The binder, a nanobody, covered a surface built mainly from the last helix of its target and the loop that follows it, with a smaller patch from earlier in the chain alongside. The target was a putative transcriptional regulator from Marinitoga. All structures and binding effects described here were predicted by computation, and none was measured in a laboratory.

Target sequence: MLEELMKILADKTRLRILNLLFYRPHCVCELTKILDLPQSTVSRHISKMRLIGIIMPKKMGTLTKYSINDKIANKFIFFNYLKHDLFNEYSEDIERSKEYVVLDNNCNL

Starting nanobody sequence: QLQLVESGGGLVQAGGSMRLSCAASRNIIDYAMGWHRQAPGKQRELVAKIAGHRINYADSVKGRFTISRDNTKNTVYLQMNSLKVEDTAVYYCAAAGYSGGELYWGQGTQVTVSS

Computed backbone of the complex, before any changes:
């Protein structure tokens, strides 16, 4: 578990996604806009993170949003420090997250 | 709990102007704010959104409508110019916190554009 988790975390895009999901749940369309990446790229990274179980889907109306799996995040105490360091490293992504808040049942950003 | 109260709706002739206001019960600095509308027999649609530095408009209202916010008055405005009969709808103020989760709606205000 820990080794596989570290391999998943050793990627800038997945660290940026993790930071955003520590902040709030996101759908893929929000993540593509915030990160300025193609949807296929974001979806591939999301799939890898789901496979190891660090994130989980949640249905919210017609949207699927992803959130941190607290069961996994609480298992490893280093996540408390990682959360802090990611927030500081990628604070610009957090500001963009505020700008791309979805106000309806679809991703009209 | 965030409460939203719209005002400023009514009857106006085509080509006219109207300003809607949405008063919030508390500070709105941590909220994205927007206006939706629902015409008779239509689905509710996003008209305008203001979130951080971003402002977005539906294509049908670009150049005619302007959203603005006054965080010191906890109020959001929709200035509607060059009104058309198809702008007739109930207009709803909406808010969503930047930290996610909660979507708040006002009760709506009727805007009727007569030819």

Residues are numbered sequentially along each chain, not by an antibody scheme. In the starting design, Lys49 in CDR2 hydrogen-bonded to the backbone of target Val101, Ala51 and Arg54 lay against target Glu99, and Arg54 also bonded to target Tyr100. Ala32 in CDR1 and Tyr98 in CDR3 both touched target Val101. Target Leu103 was met by the binder's His36, Lys49 and its own Leu103.

## Variant 1: R54L

The CDR2 mutation R54L gave a poorer predicted binder than the starting design. Arginine had rested on target Glu99 and Tyr100 and hydrogen-bonded to the latter. Leucine's side chain cannot form that bond, which may have mattered in this background, although the variant could not be placed reliably on the target.

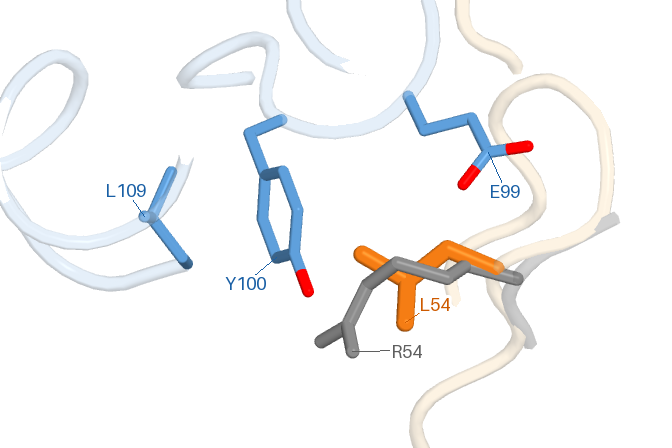
R54L beside target Glu99, Tyr100 and Leu109, with the old side chain in gray, the new one in orange and target residues in blue. Here and below, any dashes link polar atoms that lie close in one sampled model; the description keeps to bonds found in a majority of the models.

## Variant 2: Y98R

With Y98R in CDR3, predicted binding was essentially unchanged, and the starting design was retained. Tyrosine had contacted target Lys98 and Val101 and bonded through its backbone to Arg24; arginine instead leaned on target Tyr23 and bonded to its backbone. Binder Ala51 and His53 gained contacts while Arg54 lost its bond to target Tyr100, so gains and losses may have balanced.

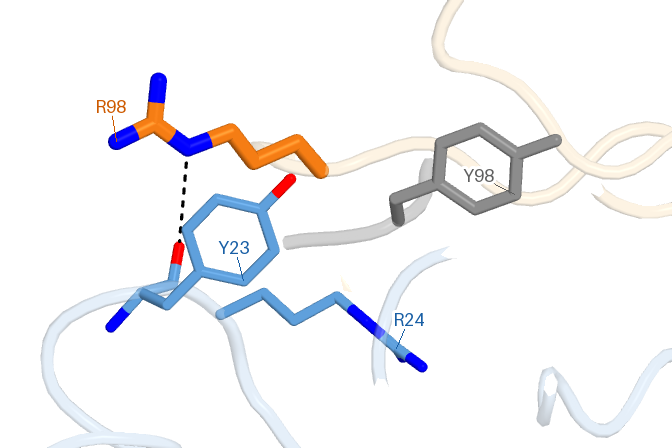
Y98R near target Tyr23 and Arg24, with the old binder overlaid on the new pose.

## Variant 3: K49L

K49L, in CDR2, reduced predicted binding. Lysine had served two purposes, bonding to the backbone of target Val101 and lying against target Leu103. Leucine offers hydrocarbon but no amino group, which suggests that the polar tip mattered. No dependable binding geometry emerged.

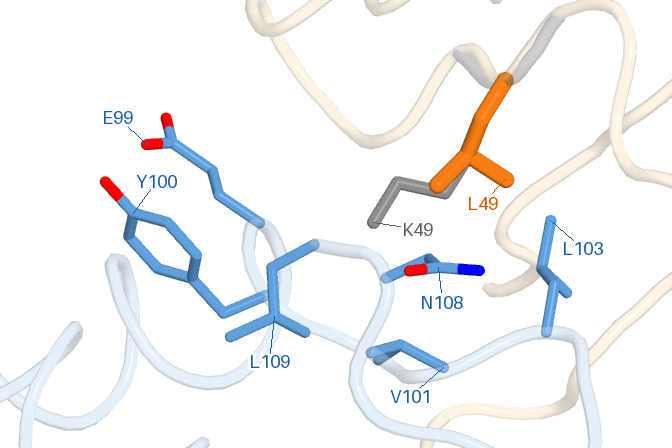
K49L overlaid on the earlier pose, near target Val101, Leu103 and Asn108.

## Variant 4: K49W

Placing tryptophan at the same position, K49W, was inferior by the score to the starting design. The variant's position on the target was uncertain, but a rigid, bulky ring probably could not reach the backbone of target Val101 as the flexible lysine had.

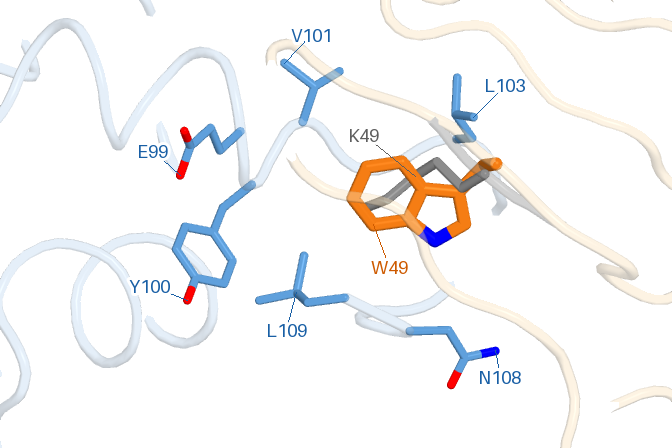
K49W overlaid on the earlier pose, near target Tyr100, Val101 and Leu103.

## Variant 5: G52K

The CDR2 variant G52K was predicted to bind more tightly and became the best design so far. Glycine had only grazed target Glu99. Lysine formed a salt bridge with target Glu95, packed against target Lys98 and made a hydrogen bond between the two backbones, while binder His53 gained bonds to target Glu99. These additions apparently outweighed the nearby positive charge of Lys98 and the loss of the bond from binder Arg54 to target Tyr100.

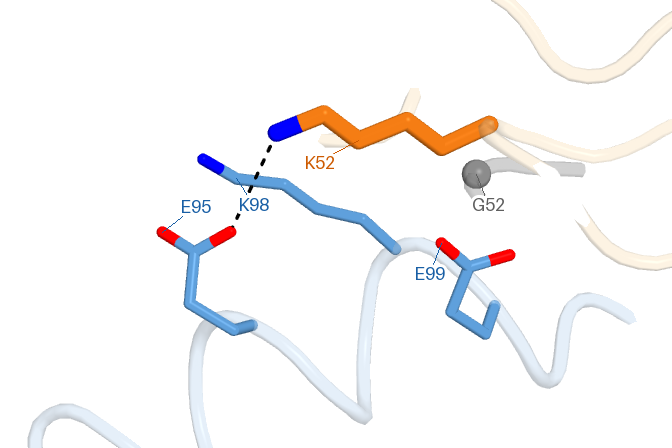
G52K with target Glu95, Lys98 and Glu99.

## Variant 6: H53T

Added to the G52K design, the neighbouring mutation H53T left predicted binding about the same and was not kept. Threonine preserved both the backbone and side-chain hydrogen bonds to target Glu99 but lost histidine's packing against it. The polar contacts thus seemed to matter more than the ring.

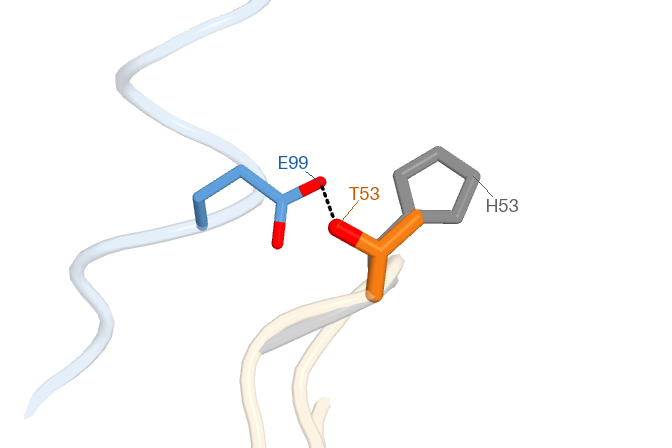
H53T beside target Glu99.

## Variant 7: K49I

K49I was expected to be a far weaker binder than the best design so far. Lys49 had by then been bonding to the backbones of both target Val101 and Asn108. An isoleucine side chain can supply neither bond, a likely cause of the decline, though the modelled complex was too uncertain to confirm it.

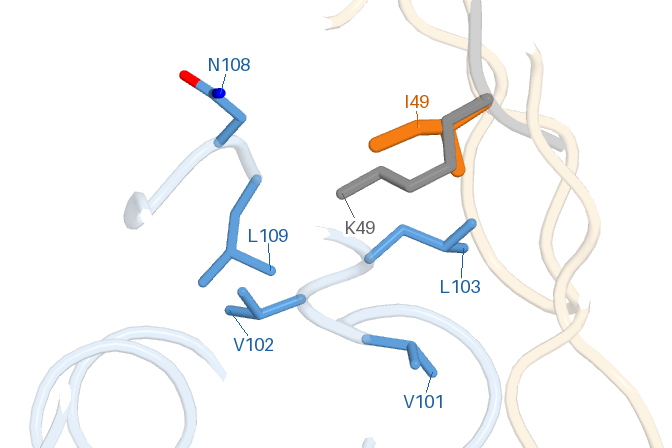
K49I overlaid on the earlier pose, near target Val101, Leu103 and Asn108.

## Variant 8: A51T

Predicted binding was reduced by A51T in CDR2. Threonine kept alanine's contact with target Glu99 and added a hydrogen bond to it, but binder Lys52 lost its salt bridge to target Glu95 and its backbone bond to Lys98. The larger residue may have displaced its neighbour, costing more than the new bond returned.

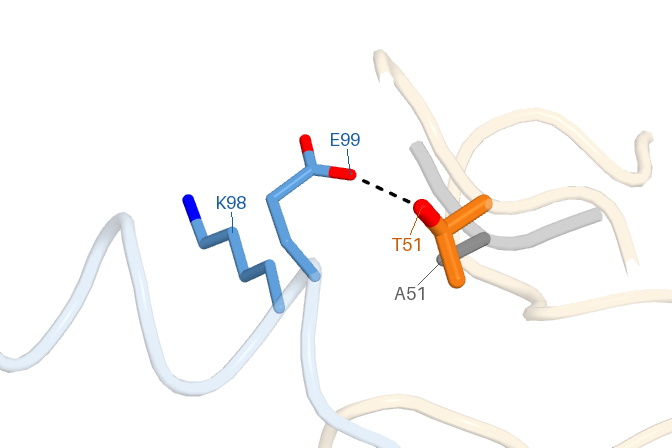
A51T with target Lys98 and Glu99.

## Variant 9: L103K

L103K, in the binder's CDR3, produced a much poorer predicted binder. The original leucine had made a nonpolar contact with target Leu103, and with lysine no trustworthy arrangement of the complex was found. A charged group was probably ill suited to this hydrophobic spot.

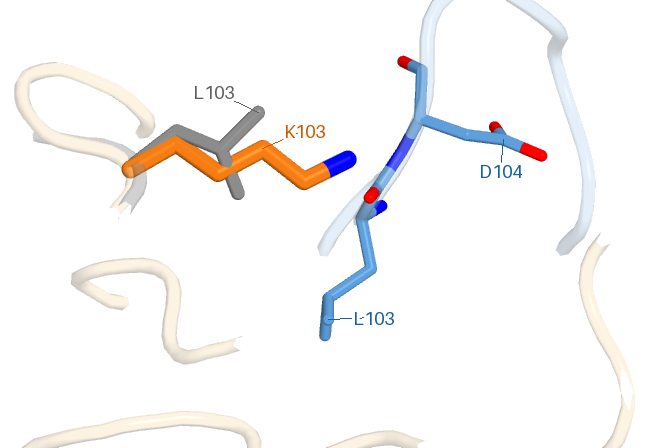
Binder L103K overlaid on the earlier pose, near target Leu103 and Asp104.

## Variant 10: G100T

G100T in CDR3 greatly improved predicted binding and was carried forward with G52K. Threonine, like glycine, only brushed target Arg24 and Pro25, so its own contacts did not explain the gain. Elsewhere, new hydrogen bonds joined binder His36 to target Asp104, Lys49 to the target Glu99 backbone, and the Tyr98 backbone to target Tyr23, while bonds to target Asn108 and Lys98 disappeared. A small branched residue may have steadied the loop in a favourable shape.

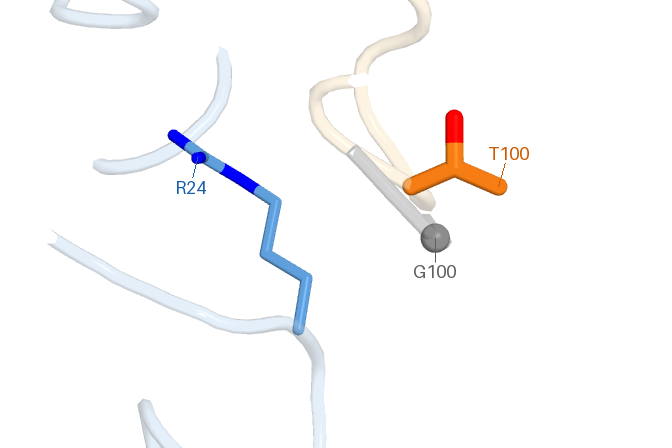
G100T beside target Arg24.

## Variant 11: K49V

On this new background, K49V was predicted to bind far more weakly. Lysine had bonded to the backbones of target Glu99 and Val101, whereas the valine variant yielded no convincing complex. As with the earlier replacements here, the loss of a long, flexible hydrogen-bond donor was the likely reason.

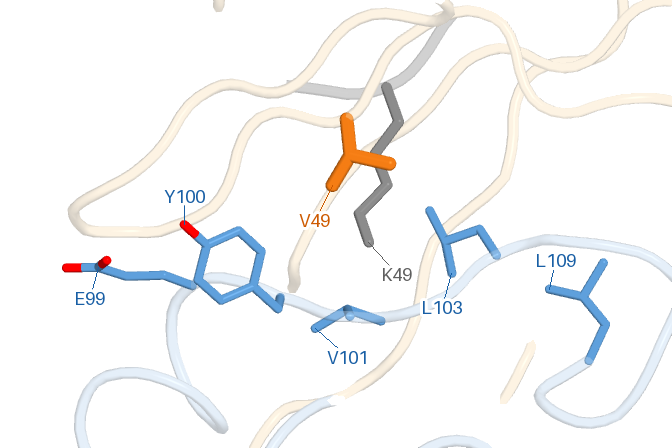
K49V with target Glu99, Val101 and Leu103.

## Variant 12: A94V

A94V, at the base of CDR3, was about level by the score and was not adopted. Valine packed against target Leu103, which alanine had scarcely reached. However, binder His36 lost its contact with that leucine and its bond to target Asp104, suggesting that contacts were redistributed with little net benefit.

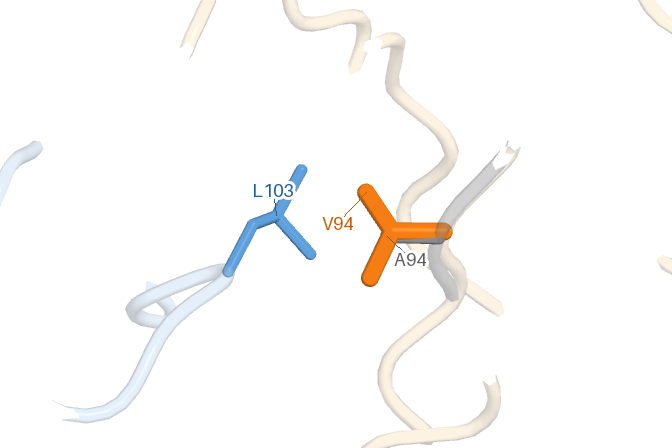
A94V beside target Leu103.

## Variant 13: A96K

The CDR3 mutation A96K sharply reduced predicted binding. Alanine had sat against target Val101. Lysine kept that contact, reached target Leu103 and bonded to the Val102 backbone, but it brought its charge close to target Lys65. Repulsion, together with lost bonds from the binder to target Asp104 and Glu99, plausibly outweighed the additions.

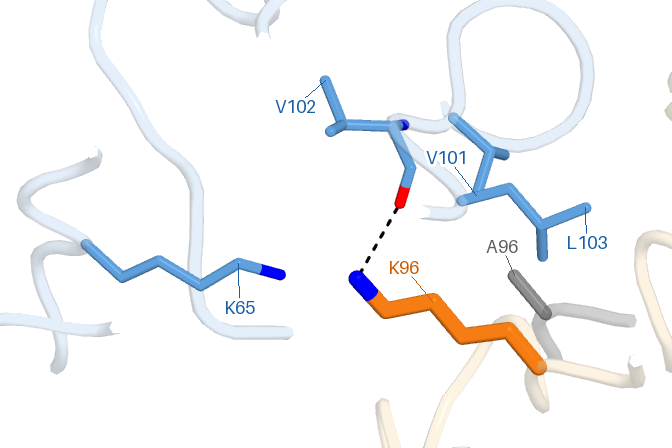
A96K with target Lys65, Val101, Val102 and Leu103.

## Variant 14: G101Y

G101Y, also in CDR3, was far inferior by the score. Glycine's backbone bond to target Lys65 gave way to tyrosine packing against target Pro25, Met60 and Lys65 and bonding to Ser67. Meanwhile, binder His36, Lys49 and Arg54 lost bonds to target Asp104 or Glu99. Accommodating the ring may have shifted the binder at the expense of its established contacts.

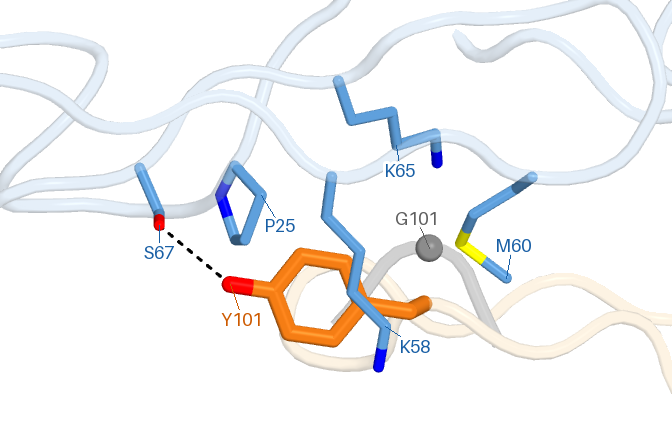
G101Y near target Pro25, Met60, Lys65 and Ser67, with the old binder overlaid on the new pose.

## Variant 15: G97L

With G97L in CDR3, the nanobody was expected to be a stronger binder, and the mutation joined G52K and G100T in the best design so far. The contacts did not explain this: glycine had lightly touched target Val101, leucine made no persistent target contact, and binder Ser99 and Gly101 lost interactions with target Tyr23 and Lys65, respectively. An effect on the loop's own conformation was one possibility.

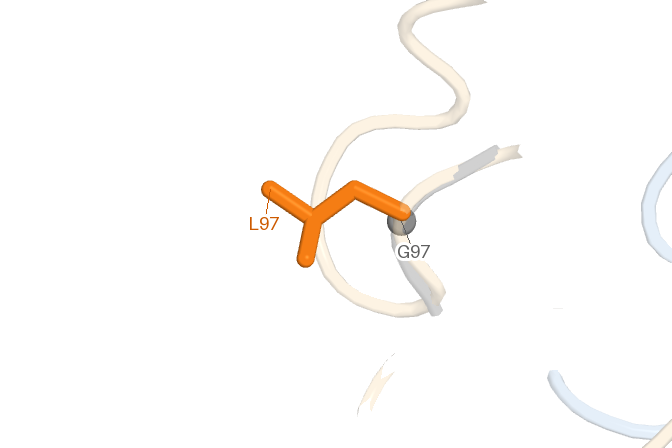
G97L, with no target residue near enough to be drawn.

## Variant 16: A96F

A96F made a far poorer predicted binder than the triple mutant. Alanine had fitted against target Val101, but the phenylalanine variant had no well-defined placement. Taken with A96K, this suggested little room for a large side chain here, whether charged or nonpolar.

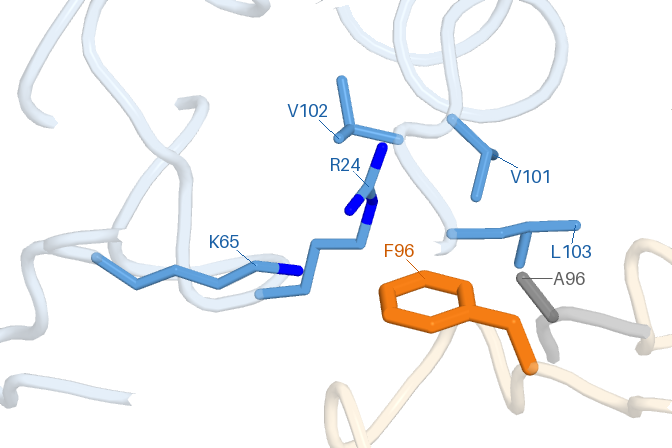
A96F with target Arg24, Lys65, Val101 and Leu103.

## Variant 17: R54L

When R54L was made in the triple mutant, predicted binding hardly changed, and arginine was retained. Leucine preserved the packing against target Glu99 and Tyr100 and the backbone bond to Glu99. Arginine was no longer bonded to Tyr100 in this background, which may explain why a mutation that had harmed the starting design was now tolerated.

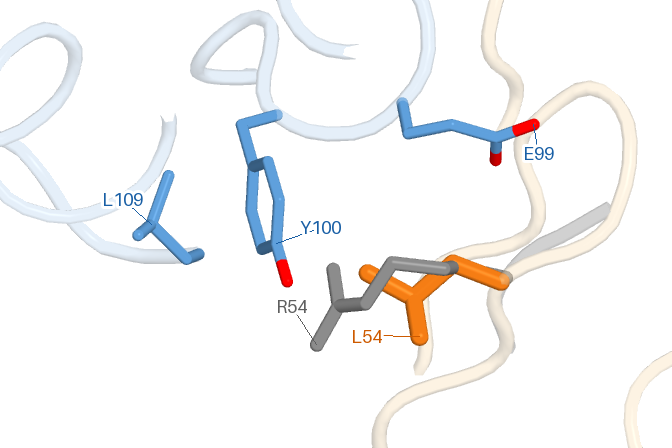
R54L with target Glu99, Tyr100 and Leu109.

## Variant 18: Y98A

The Y98A variant was predicted to bind much more weakly. Alanine kept the contact with target Lys98 and the backbone bond to Arg24, but lost those with target Val101 and Tyr23. Binder Lys52 also lost its salt bridge to target Glu95. Since arginine had been tolerated earlier, this position may have required size more than aromatic character.

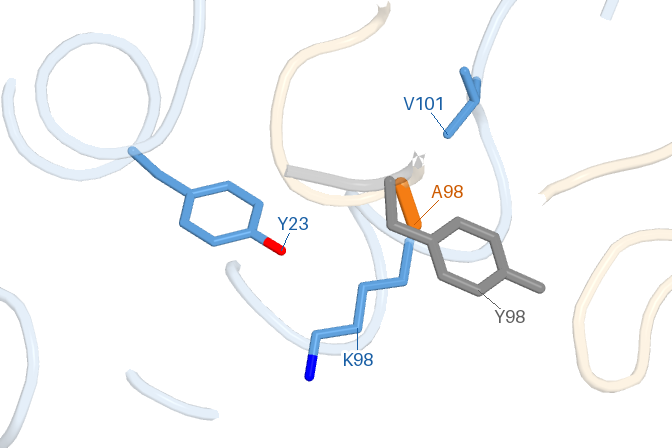
Y98A with target Tyr23, Lys98 and Val101.

## Variant 19: T100Y

Predicted binding fell steeply with T100Y in CDR3. Neither residue made more than glancing contact with target Arg24 and Pro25, so the cause was probably indirect. Despite some gains elsewhere, binder His36 lost its bond to target Asp104, and Leu46 and Ala96 parted from target Asn108 and Val101, respectively. The large ring may have disturbed a loop shape that threonine supported.

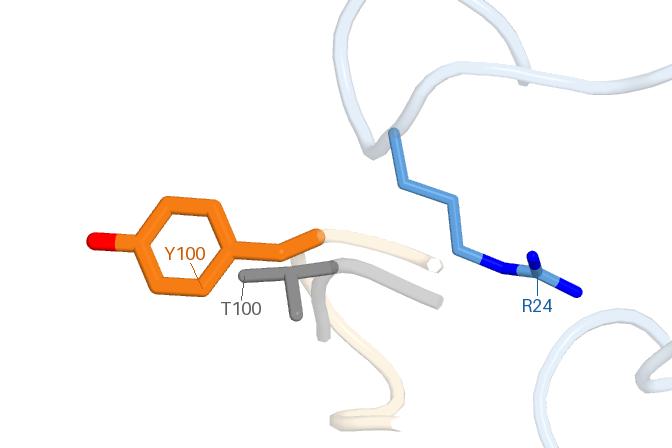
T100Y beside target Arg24.

## The final design and what the predictions favoured

The best design overall carried G52K, G97L and G100T. It was far superior to the starting design by the score, and its interface was predicted with confidence.

Final nanobody sequence: QLQLVESGGGLVQAGGSMRLSCAASRNIIDYAMGWHRQAPGKQRELVAKIAKHRINYADSVKGRFTISRDNTKNTVYLQMNSLKVEDTAVYYCAAALYSTGELYWGQGTQVTVSS

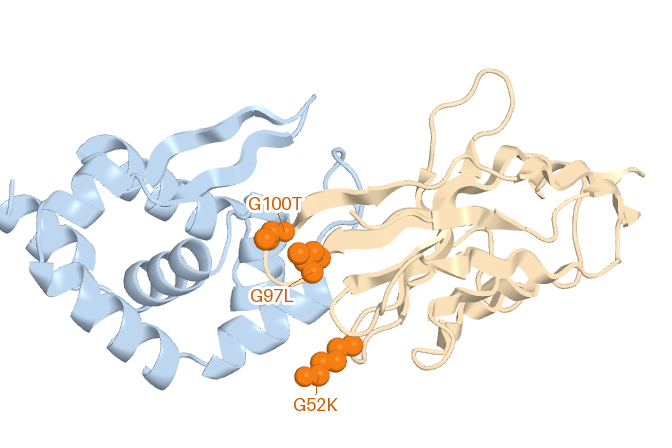
The final complex, with the target in pale blue, the binder in pale orange and side chains that differ from the start as orange spheres.

Along the target's last helix and the following loop, the predictions favoured a largely polar CDR2. This meant lysine at binder position 49 to reach the backbone of target Glu99 and Val101, lysine at 52 to pair with target Glu95, a small alanine at 51 and a hydrogen-bonding residue at 53. Either arginine or leucine served at 54 in the final background. Around target Val101 and Leu103, the predictions favoured alanine at binder position 96, a large residue such as tyrosine at 98 and leucine at 103, with framework His36 bonding to target Asp104. Leucine at 97 and threonine at 100 were preferred to glycine despite little direct contact, possibly because they shaped CDR3.

The predictions disfavoured hydrophobic replacements for binder Lys49, lysine at 103, alanine at 98 and bulky residues at 96, 100 or 101. Extra local contacts tended not to improve predicted binding when they came at the cost of the salt bridge to target Glu95 or the hydrogen bonds to target Glu99 and Asp104.